Interviewer: The target is a muconolactone isomerase domain-containing protein from a Rhodospirillaceae bacterium.

Target sequence: MIYMIEAKIDYNLIDQEALPAILEAEWKISDELHASGRMLGIWRKANAKGVVAIWNMPDHDAVSDQIRAMPLYPYFSEVAVTPLVAHPRFPQYCEPPQDAD

Starting nanobody, numbered sequentially rather than by an antibody scheme: QVQLVESGGGLVQPGGSLRLSCAASGITDDFSFMGWYRQAPGKQRELVARSDNYGDTKYADSVKGRFTISRDNDKSTVYLQMNSLKPEDTAVYYCNIFALGIYSPDYIYSWGQGTQVTVSS

This is the structural model for those sequences.
Amino acid sequence: MIYMIEAKIDYNLIDQEALPAILEAEWKISDELHASGRMLGIWRKANAKGVVAIWNMPDHDAVSDQIRAMPLYPYFSEVAVTPLVAHPRFPQYCEPPQDAD
Amino acid sequence: QVQLVESGGGLVQPGGSLRLSCAASGITDDFSFMGWYRQAPGKQRELVARSDNYGDTKYADSVKGRFTISRDNDKSTVYLQMNSLKPEDTAVYYCNIFALGIYSPDYIYSWGQGTQVTVSS
Repeated sequence: MIYMIEAKIDYNLIDQEALPAILEAEWKISDELHASGRMLGIWRKANAKGVVAIWNMPDHDAVSDQIRAMPLYPYFSEVAVTPLVAHPRFPQYCEPPQDAD
Repeated sequence: QVQLVESGGGLVQPGGSLRLSCAASGITDDFSFMGWYRQAPGKQRELVARSDNYGDTKYADSVKGRFTISRDNDKSTVYLQMNSLKPEDTAVYYCNIFALGIYSPDYIYSWGQGTQVTVSS
């Protein structure tokens, strides 16, 4: 199932000395999610204070468990999870990216 | 490389004022925190004040109402106006930056060399 994950990050909650290590751990988990097909895409919000990600998870329990496992989870000021279905008129625009392009 | 240039420390009597400045060079990022930490002898380094480039600020409770952080985004410079100084404000004050680029995969995290603030009669 496809889920849109929207997270807002409150950097004021984070000790600035700990922030590099937290981000590096966050990015390592994101790489793992992508490599396993559990994350299809991630975008940084243009103000840098959050992300939008597209996850491919079996159910809402898997989504909830993964969100709570993220190193940045204690510092999310808002988290929204929206289950998605392919748009029925344009399913070809909802396909995963092809190799080499 | 990012370079941080601090100035404005010194010796002042209780009740006096100082203004610290920290200029960052070598940044092109769209989002950054710049601010001040302090460390007294035998104590852990603590946040004093910080500001992002959108005006979001945070102060330590011990300095609220006495210290004001401000920022000149055009000069990538942060200022700390310290009023009503007390002997317990005596510390080395360090400038710090954390920066994220919108189009860069890297972050910037850097410390200044520190400037001494001494409040004594």

Designer: All structures and changes in binding here are computed predictions, not measurements.

Interviewer: The first step is T28D and Y109F. The binder's T28 has no steady contact, while Y109 in CDR3 rests against target Q16 and P20. Should we expect binding to rise or fall?

Designer: Rise, most likely, and both substitutions enter the baseline. F109 lies against target E17 and P20, D28 stays free, and binder Y37 gains a hydrogen bond to target D15. A ring without the hydroxyl may suit the nonpolar proline, though neither substitution is isolated.

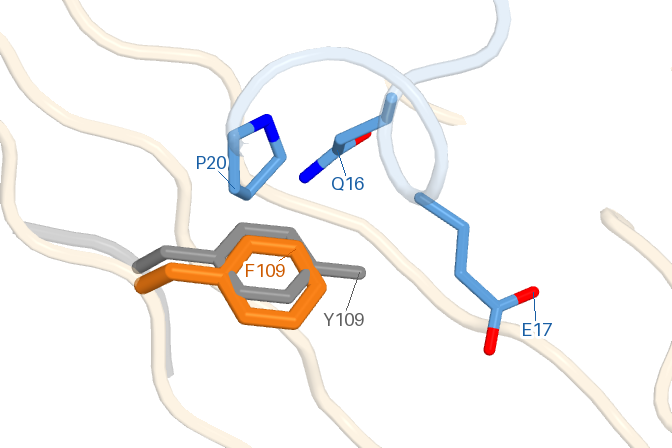
Y109F near target Q16, E17 and P20, with the old side chain gray, the new one orange and target residues blue. Each close-up shows one of several predicted models, with close polar atoms joined by dashes; only those that persist from model to model count as bonds in the text.

Interviewer: Next are D29S and F31L in CDR1. D29 has no steady partner, and F31 touches target Y11 and K49. Is this predicted to bind more strongly?

Designer: No, more weakly. L31 keeps those partners and adds target A48, while binder F33 loses target N12. The contacts offer no clear explanation.

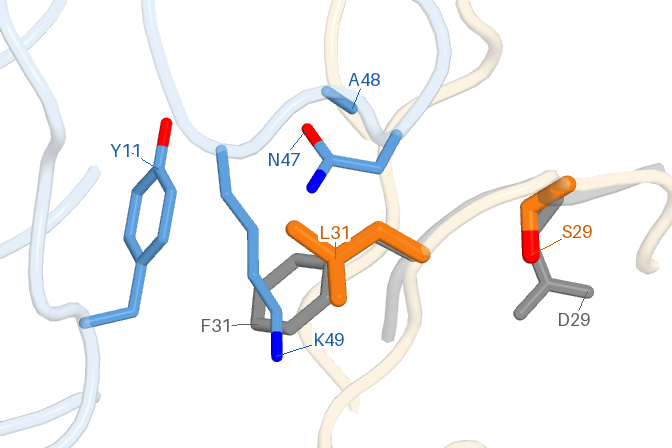
F31L and D29S, with target Y11, N47, A48 and K49.

Interviewer: Should F33A, F98T, I102T and D106N be avoided? F33 meets target Y11, N12, Q16 and L19; F98 covers L19 and L23; I102 contacts R44, A46 and A48; and D106 grazes W27.

Designer: Yes, predicted binding drops sharply, and no reliable pose emerges. Shrinking three hydrophobic side chains probably removes too much packing.

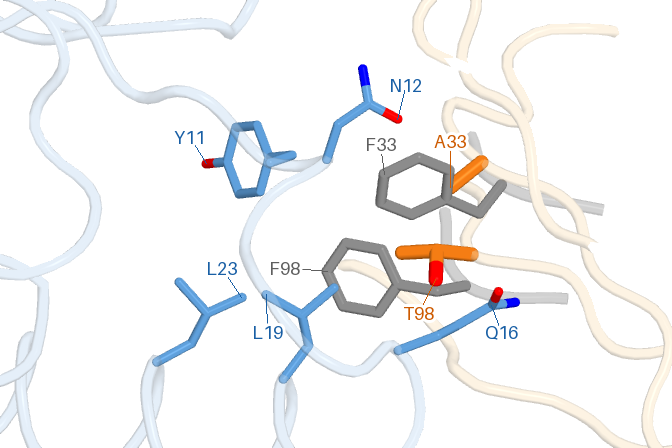
F33A and F98T overlaid on the earlier pose, with target Y11, N12, Q16, L19 and L23.

Interviewer: Now Y54T, L100W, I102L and F109R. Y54 in CDR2 leans on target K49, L100 brushes Y11 and R44, I102 meets R44, A46 and A48, and F109 covers E17 and P20. Which way does the prediction move?

Designer: Far down, with no dependable placement. Losing two contacting rings while adding bulk at 100 may spoil the fit.

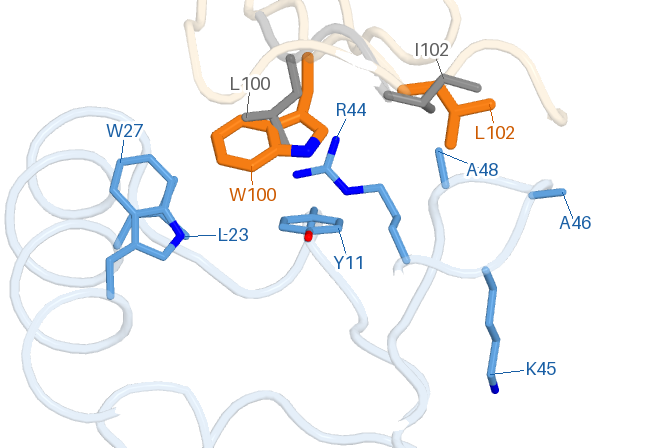
I102L and L100W, with target Y11, W27, R44, A46 and A48.

Interviewer: What about F31L with G101L? F31 touches target Y11 and K49, and G101's backbone hydrogen-bonds to target R44. Is the modelled binding stronger?

Designer: No, weaker. L31 again adds target A48, but L101 only skims R44, and binder I102 loses target R44 and A48. Glycine may allow a backbone shape that leucine resists.

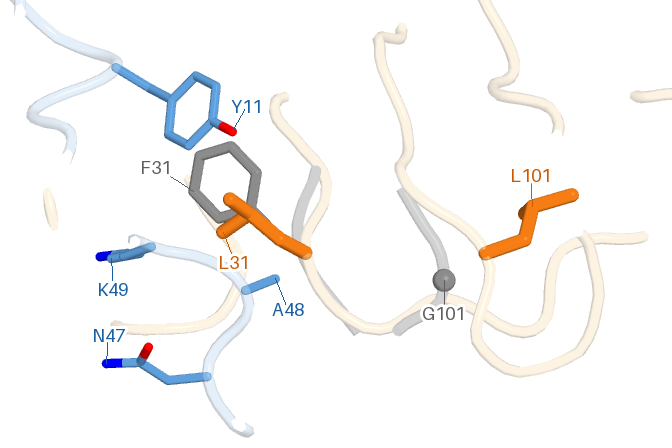
F31L and G101L, with target Y11, N47, A48 and K49.

Interviewer: Take F31L, F33L, I102R and Y103R. The phenylalanines share target Y11, with F31 also on K49 and F33 on N12, Q16 and L19. I102 meets target R44, A46 and A48, and Y103 has no steady contact. Should we avoid these?

Designer: No, they boost predicted binding, and all four join the baseline. L31 keeps target Y11, and L33 packs against target Q16 and hydrogen-bonds to it through the backbone. Neither arginine finds a steady partner, but binder D30 gains a salt bridge to target R44, and L100 settles against W27 and R44. Smaller CDR1 side chains may let the loops seat differently.

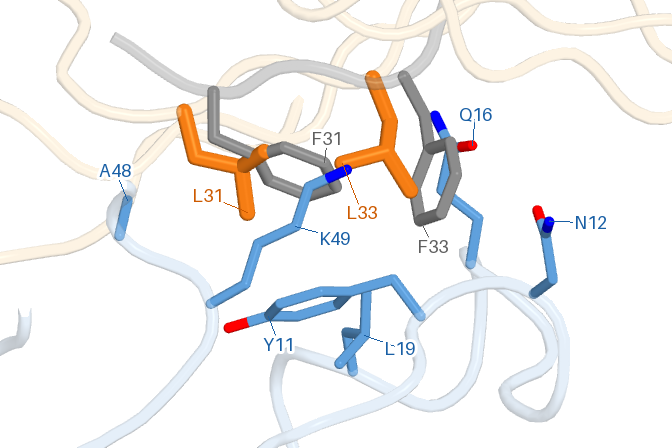
F33L and F31L, with target Y11, N12, Q16, L19 and K49.

Interviewer: Then D56Q, N96T, F98L and P105W. D56 forms a salt bridge with target K49, N96 hydrogen-bonds to Q16, F98 covers Q16, L19 and L23, and P105 grazes W27. Is binding expected to go up or down?

Designer: Down, by a lot, and the pose is uncertain. Giving up a charge pair, an amide and a central ring together is plausibly too costly.

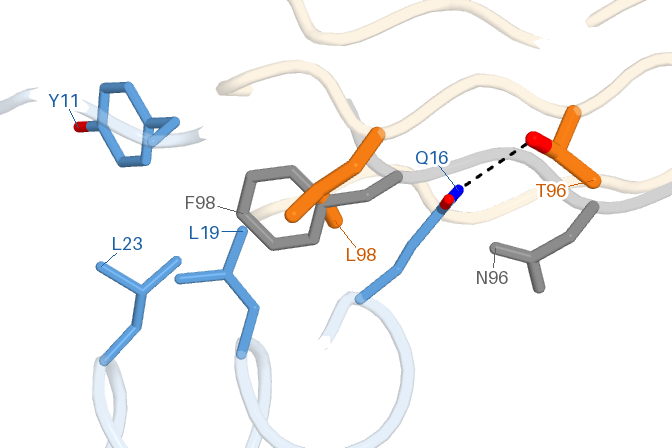
F98L and N96T, with target Y11, Q16, L19 and L23.

Interviewer: Consider L33K, Y54H, F98W and F109H. L33, F98 and F109 all surround target Q16, while Y54 contacts target N47 and K49. Is this a stronger binder in the model?

Designer: No, far weaker, with no trustworthy pose. Lysine may bury a charge, and tryptophan may crowd the target helix.

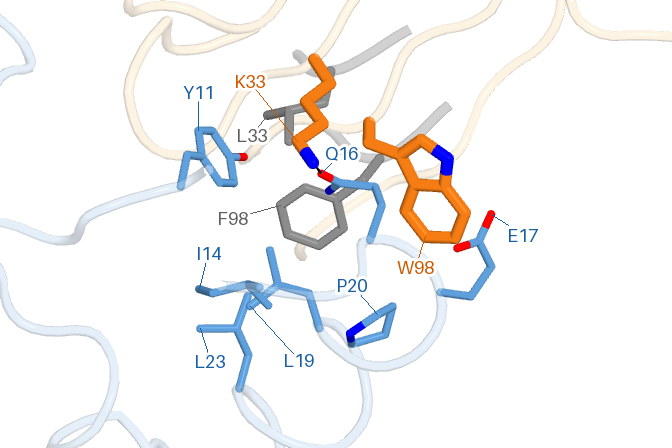
F98W and L33K, with target Y11, Q16, L19 and L23.

Interviewer: Should N96D and L100R be avoided? N96 hydrogen-bonds to target Q16, and L100 lies against target W27 and R44.

Designer: Yes, predicted binding falls steeply, and the binder cannot be placed confidently. Aspartate loses the amide's ability to donate a hydrogen bond, and arginine could repel target R44.

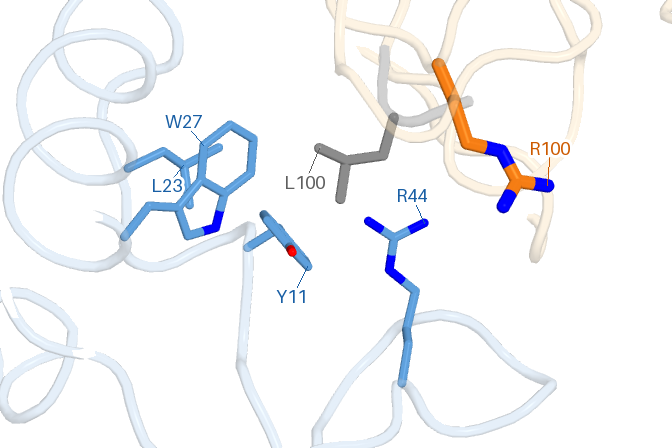
L100R overlaid on the earlier pose, with target Y11, L23, W27 and R44.

Interviewer: How would L33T and F109L shift the prediction? Both original residues contact target Q16, and F109 also covers E17 and P20.

Designer: Sharply downward. T33 touches target Y11 and N12 instead, and L109 loses E17. Binder D30's salt bridge goes, as do R50's hydrogen bonds to the backbone of target Y11 and I14. The smaller side chains seem to unsettle the wider interface.

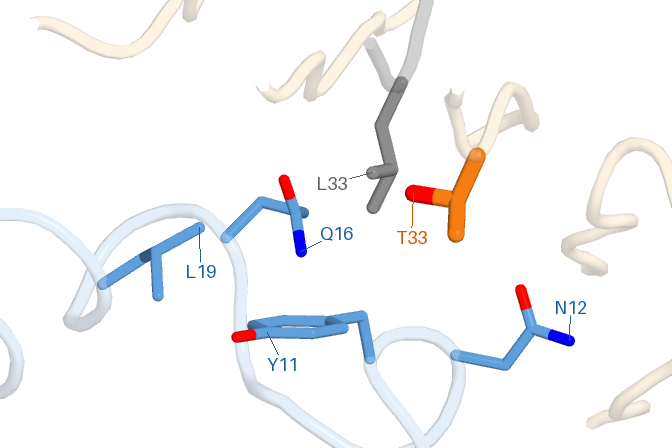
L33T, with target Y11, N12, Q16 and L19.

Interviewer: L31F and L33F restore the phenylalanines, replacing leucines that touch target Y11 and Q16 respectively. Is predicted binding stronger?

Designer: No, weaker. The rings reach more of the target, including K49, N12 and L19, but binder Y37 and R50 lose hydrogen bonds to the backbone of target Q16 and Y11. The arginines are unchanged, so the leucine pair itself helps here, perhaps by leaving room for those bonds.

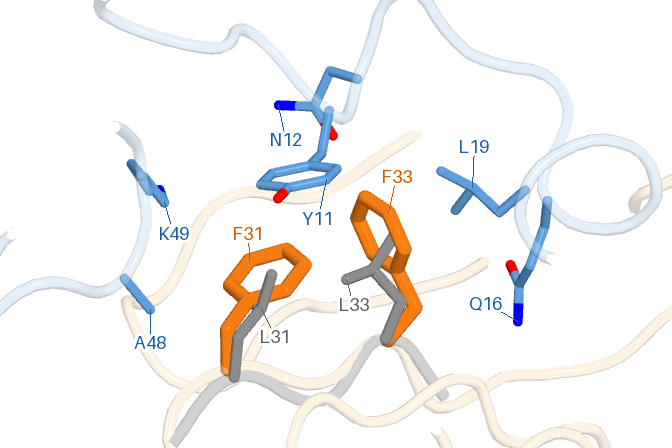
L33F and L31F, with target Y11, N12, Q16, L19 and K49.

Interviewer: And D29S with L33F? D29 has no steady contact, and L33 sits against target Q16. Are these substitutions to avoid?

Designer: Yes, computed binding drops. F33 keeps the backbone bond to Q16 but packs against target Y11. Binder D30 loses its salt bridge, and L100 loses target W27. The ring may displace neighboring loops, though D29S could share the blame.

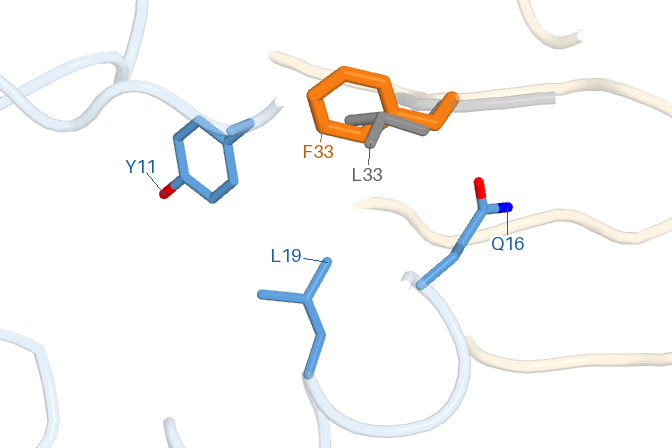
L33F, with target Y11, Q16 and L19.

Interviewer: Next come D56N, K58G, Y107W and F109Y. D56 pairs with target K49, and K58 bonds to N12's backbone. Y107 covers target P20, E24 and W27 and hydrogen-bonds to E24, while F109 shares P20. Would expected binding rise or fall?

Designer: Fall heavily, leaving no credible pose. Removing a charge, a lysine side chain and a hydroxyl probably costs several polar anchors at once.

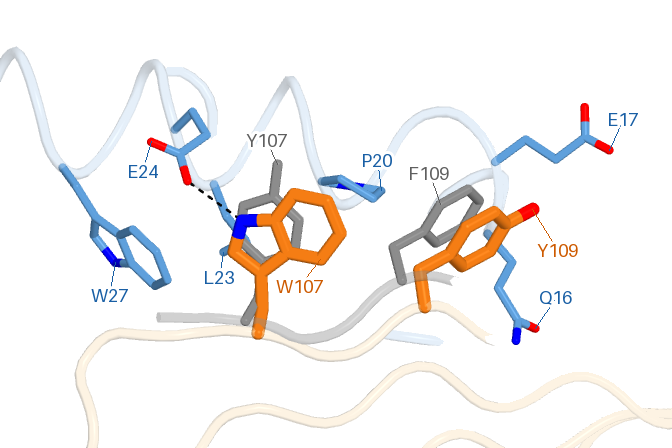
Y107W and F109Y, with target Q16, E17, P20, E24 and W27.

Interviewer: L100D and F109W replace a leucine on target W27 and R44 and a phenylalanine on Q16, E17 and P20. Does the model give a stronger binder?

Designer: No, a much weaker one, even though D100 forms a salt bridge with R44 and W109 bonds to Q16's backbone. Packing against W27 disappears, and binder L33 and F98 stop packing against Q16. The new polar bonds apparently cannot repay that loss.

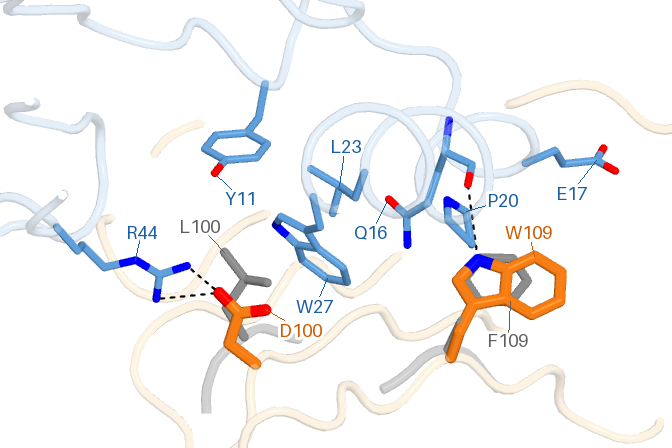
F109W and L100D, with target Q16, E17, P20, W27 and R44.

Interviewer: Should we steer clear of D30E and F98P? D30 pairs with target R44 and touches A48, and F98 covers Q16, L19 and L23.

Designer: Yes, predicted binding plunges, with no settled pose. Proline removes the ring and may distort the backbone, while glutamate's effect cannot be separated out.

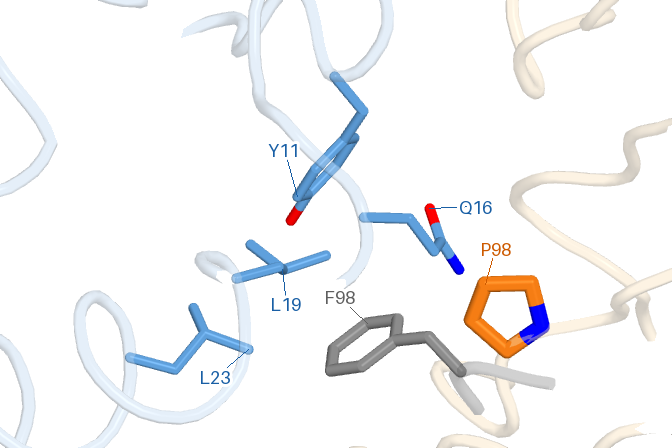
F98P, with target Y11, Q16, L19 and L23.

Interviewer: Now Y54H, K58H, F98W and Y107F. Y54 and K58 bond to the backbone of target N47 and N12, F98 covers L19 and L23, and Y107 bonds to E24. Is the prediction higher or lower?

Designer: Much lower, without a reliable pose. Phenylalanine lacks the hydroxyl for E24, and the shorter histidines may not reach their partners.

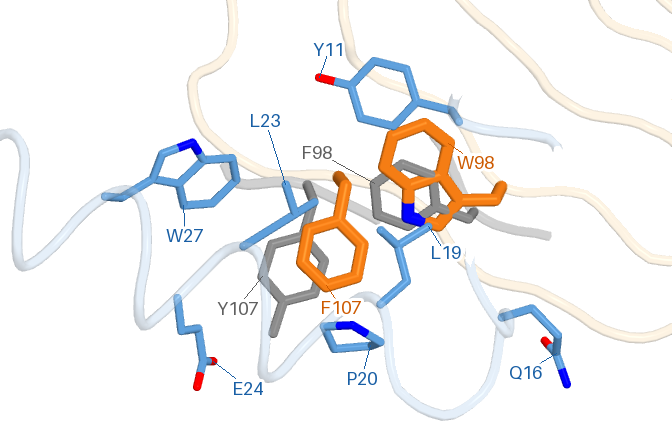
F98W and Y107F, with target L19, P20, L23, E24 and W27.

Interviewer: Would L31P, D56T, F98H and F109H strengthen modelled binding? L31 touches target Y11, D56 pairs with K49, and the phenylalanines line the helix from Q16 to L23.

Designer: No, they weaken it greatly, and the placement is unresolved. Histidine is probably too polar for target L19, P20 and L23, though the other substitutions may hurt too.

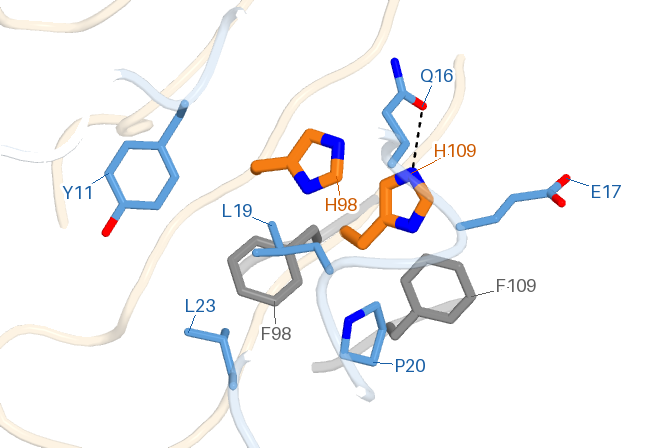
F98H and F109H, with target Q16, E17, L19, P20 and L23.

Interviewer: Are Y54R, T57A, K58S and L100H best avoided? Y54 contacts target N47 and K49, T57 brushes N12, K58 bonds to N12's backbone, and L100 meets W27 and R44.

Designer: Yes, predicted binding is far lower. H100 keeps W27 and hydrogen-bonds to R44, but R54 retains only K49, S58 merely touches N12, and A57 has no steady partner. Binder D30 and D52 lose their salt bridges to target R44 and K49. Added positive charge beside K49 may contribute.

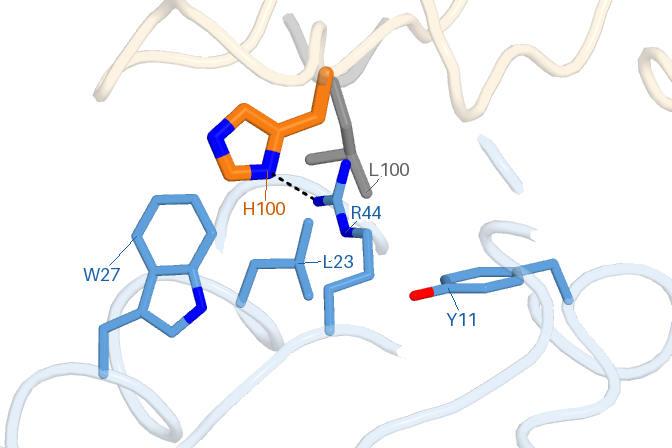
L100H, with target Y11, L23, W27 and R44.

Interviewer: Which design is best overall?

Designer: The baseline carrying T28D, F31L, F33L, I102R, Y103R and Y109F. It is predicted to bind far better than the start, with moderate confidence in the interface.

Its sequence: QVQLVESGGGLVQPGGSLRLSCAASGIDDDLSLMGWYRQAPGKQRELVARSDNYGDTKYADSVKGRFTISRDNDKSTVYLQMNSLKPEDTAVYYCNIFALGRRSPDYIFSWGQGTQVTVSS

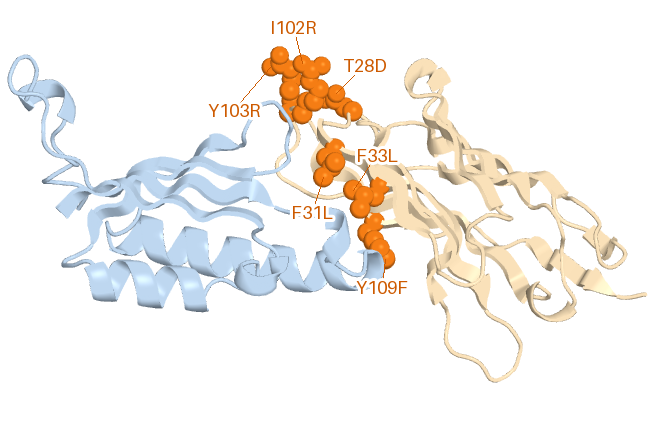
The final complex, with the target pale blue, the binder pale orange and side chains that differ from the start as orange spheres.

Interviewer: So what does this target want from a binder?

Designer: The predictions favor aromatic cover along the target helix: binder F98 over L19 and L23, F109 over E17 and P20, and Y107 against W27 with its hydroxyl at E24. They favor leucines paired at binder positions 31 and 33, another at 100, and glycine at 101.

Around that core, binder Y37, R50 and N96 hydrogen-bond to target Q16, while Y54 and K58 hold the target backbone. Binder D30 meets target R44, and D52 and D56 meet K49.

The predictions disfavor replacing F98, putting charge at 100, or trading established packing and salt bridges for new hydrogen bonds. Because substitutions come in groups, each single-position preference remains an inference.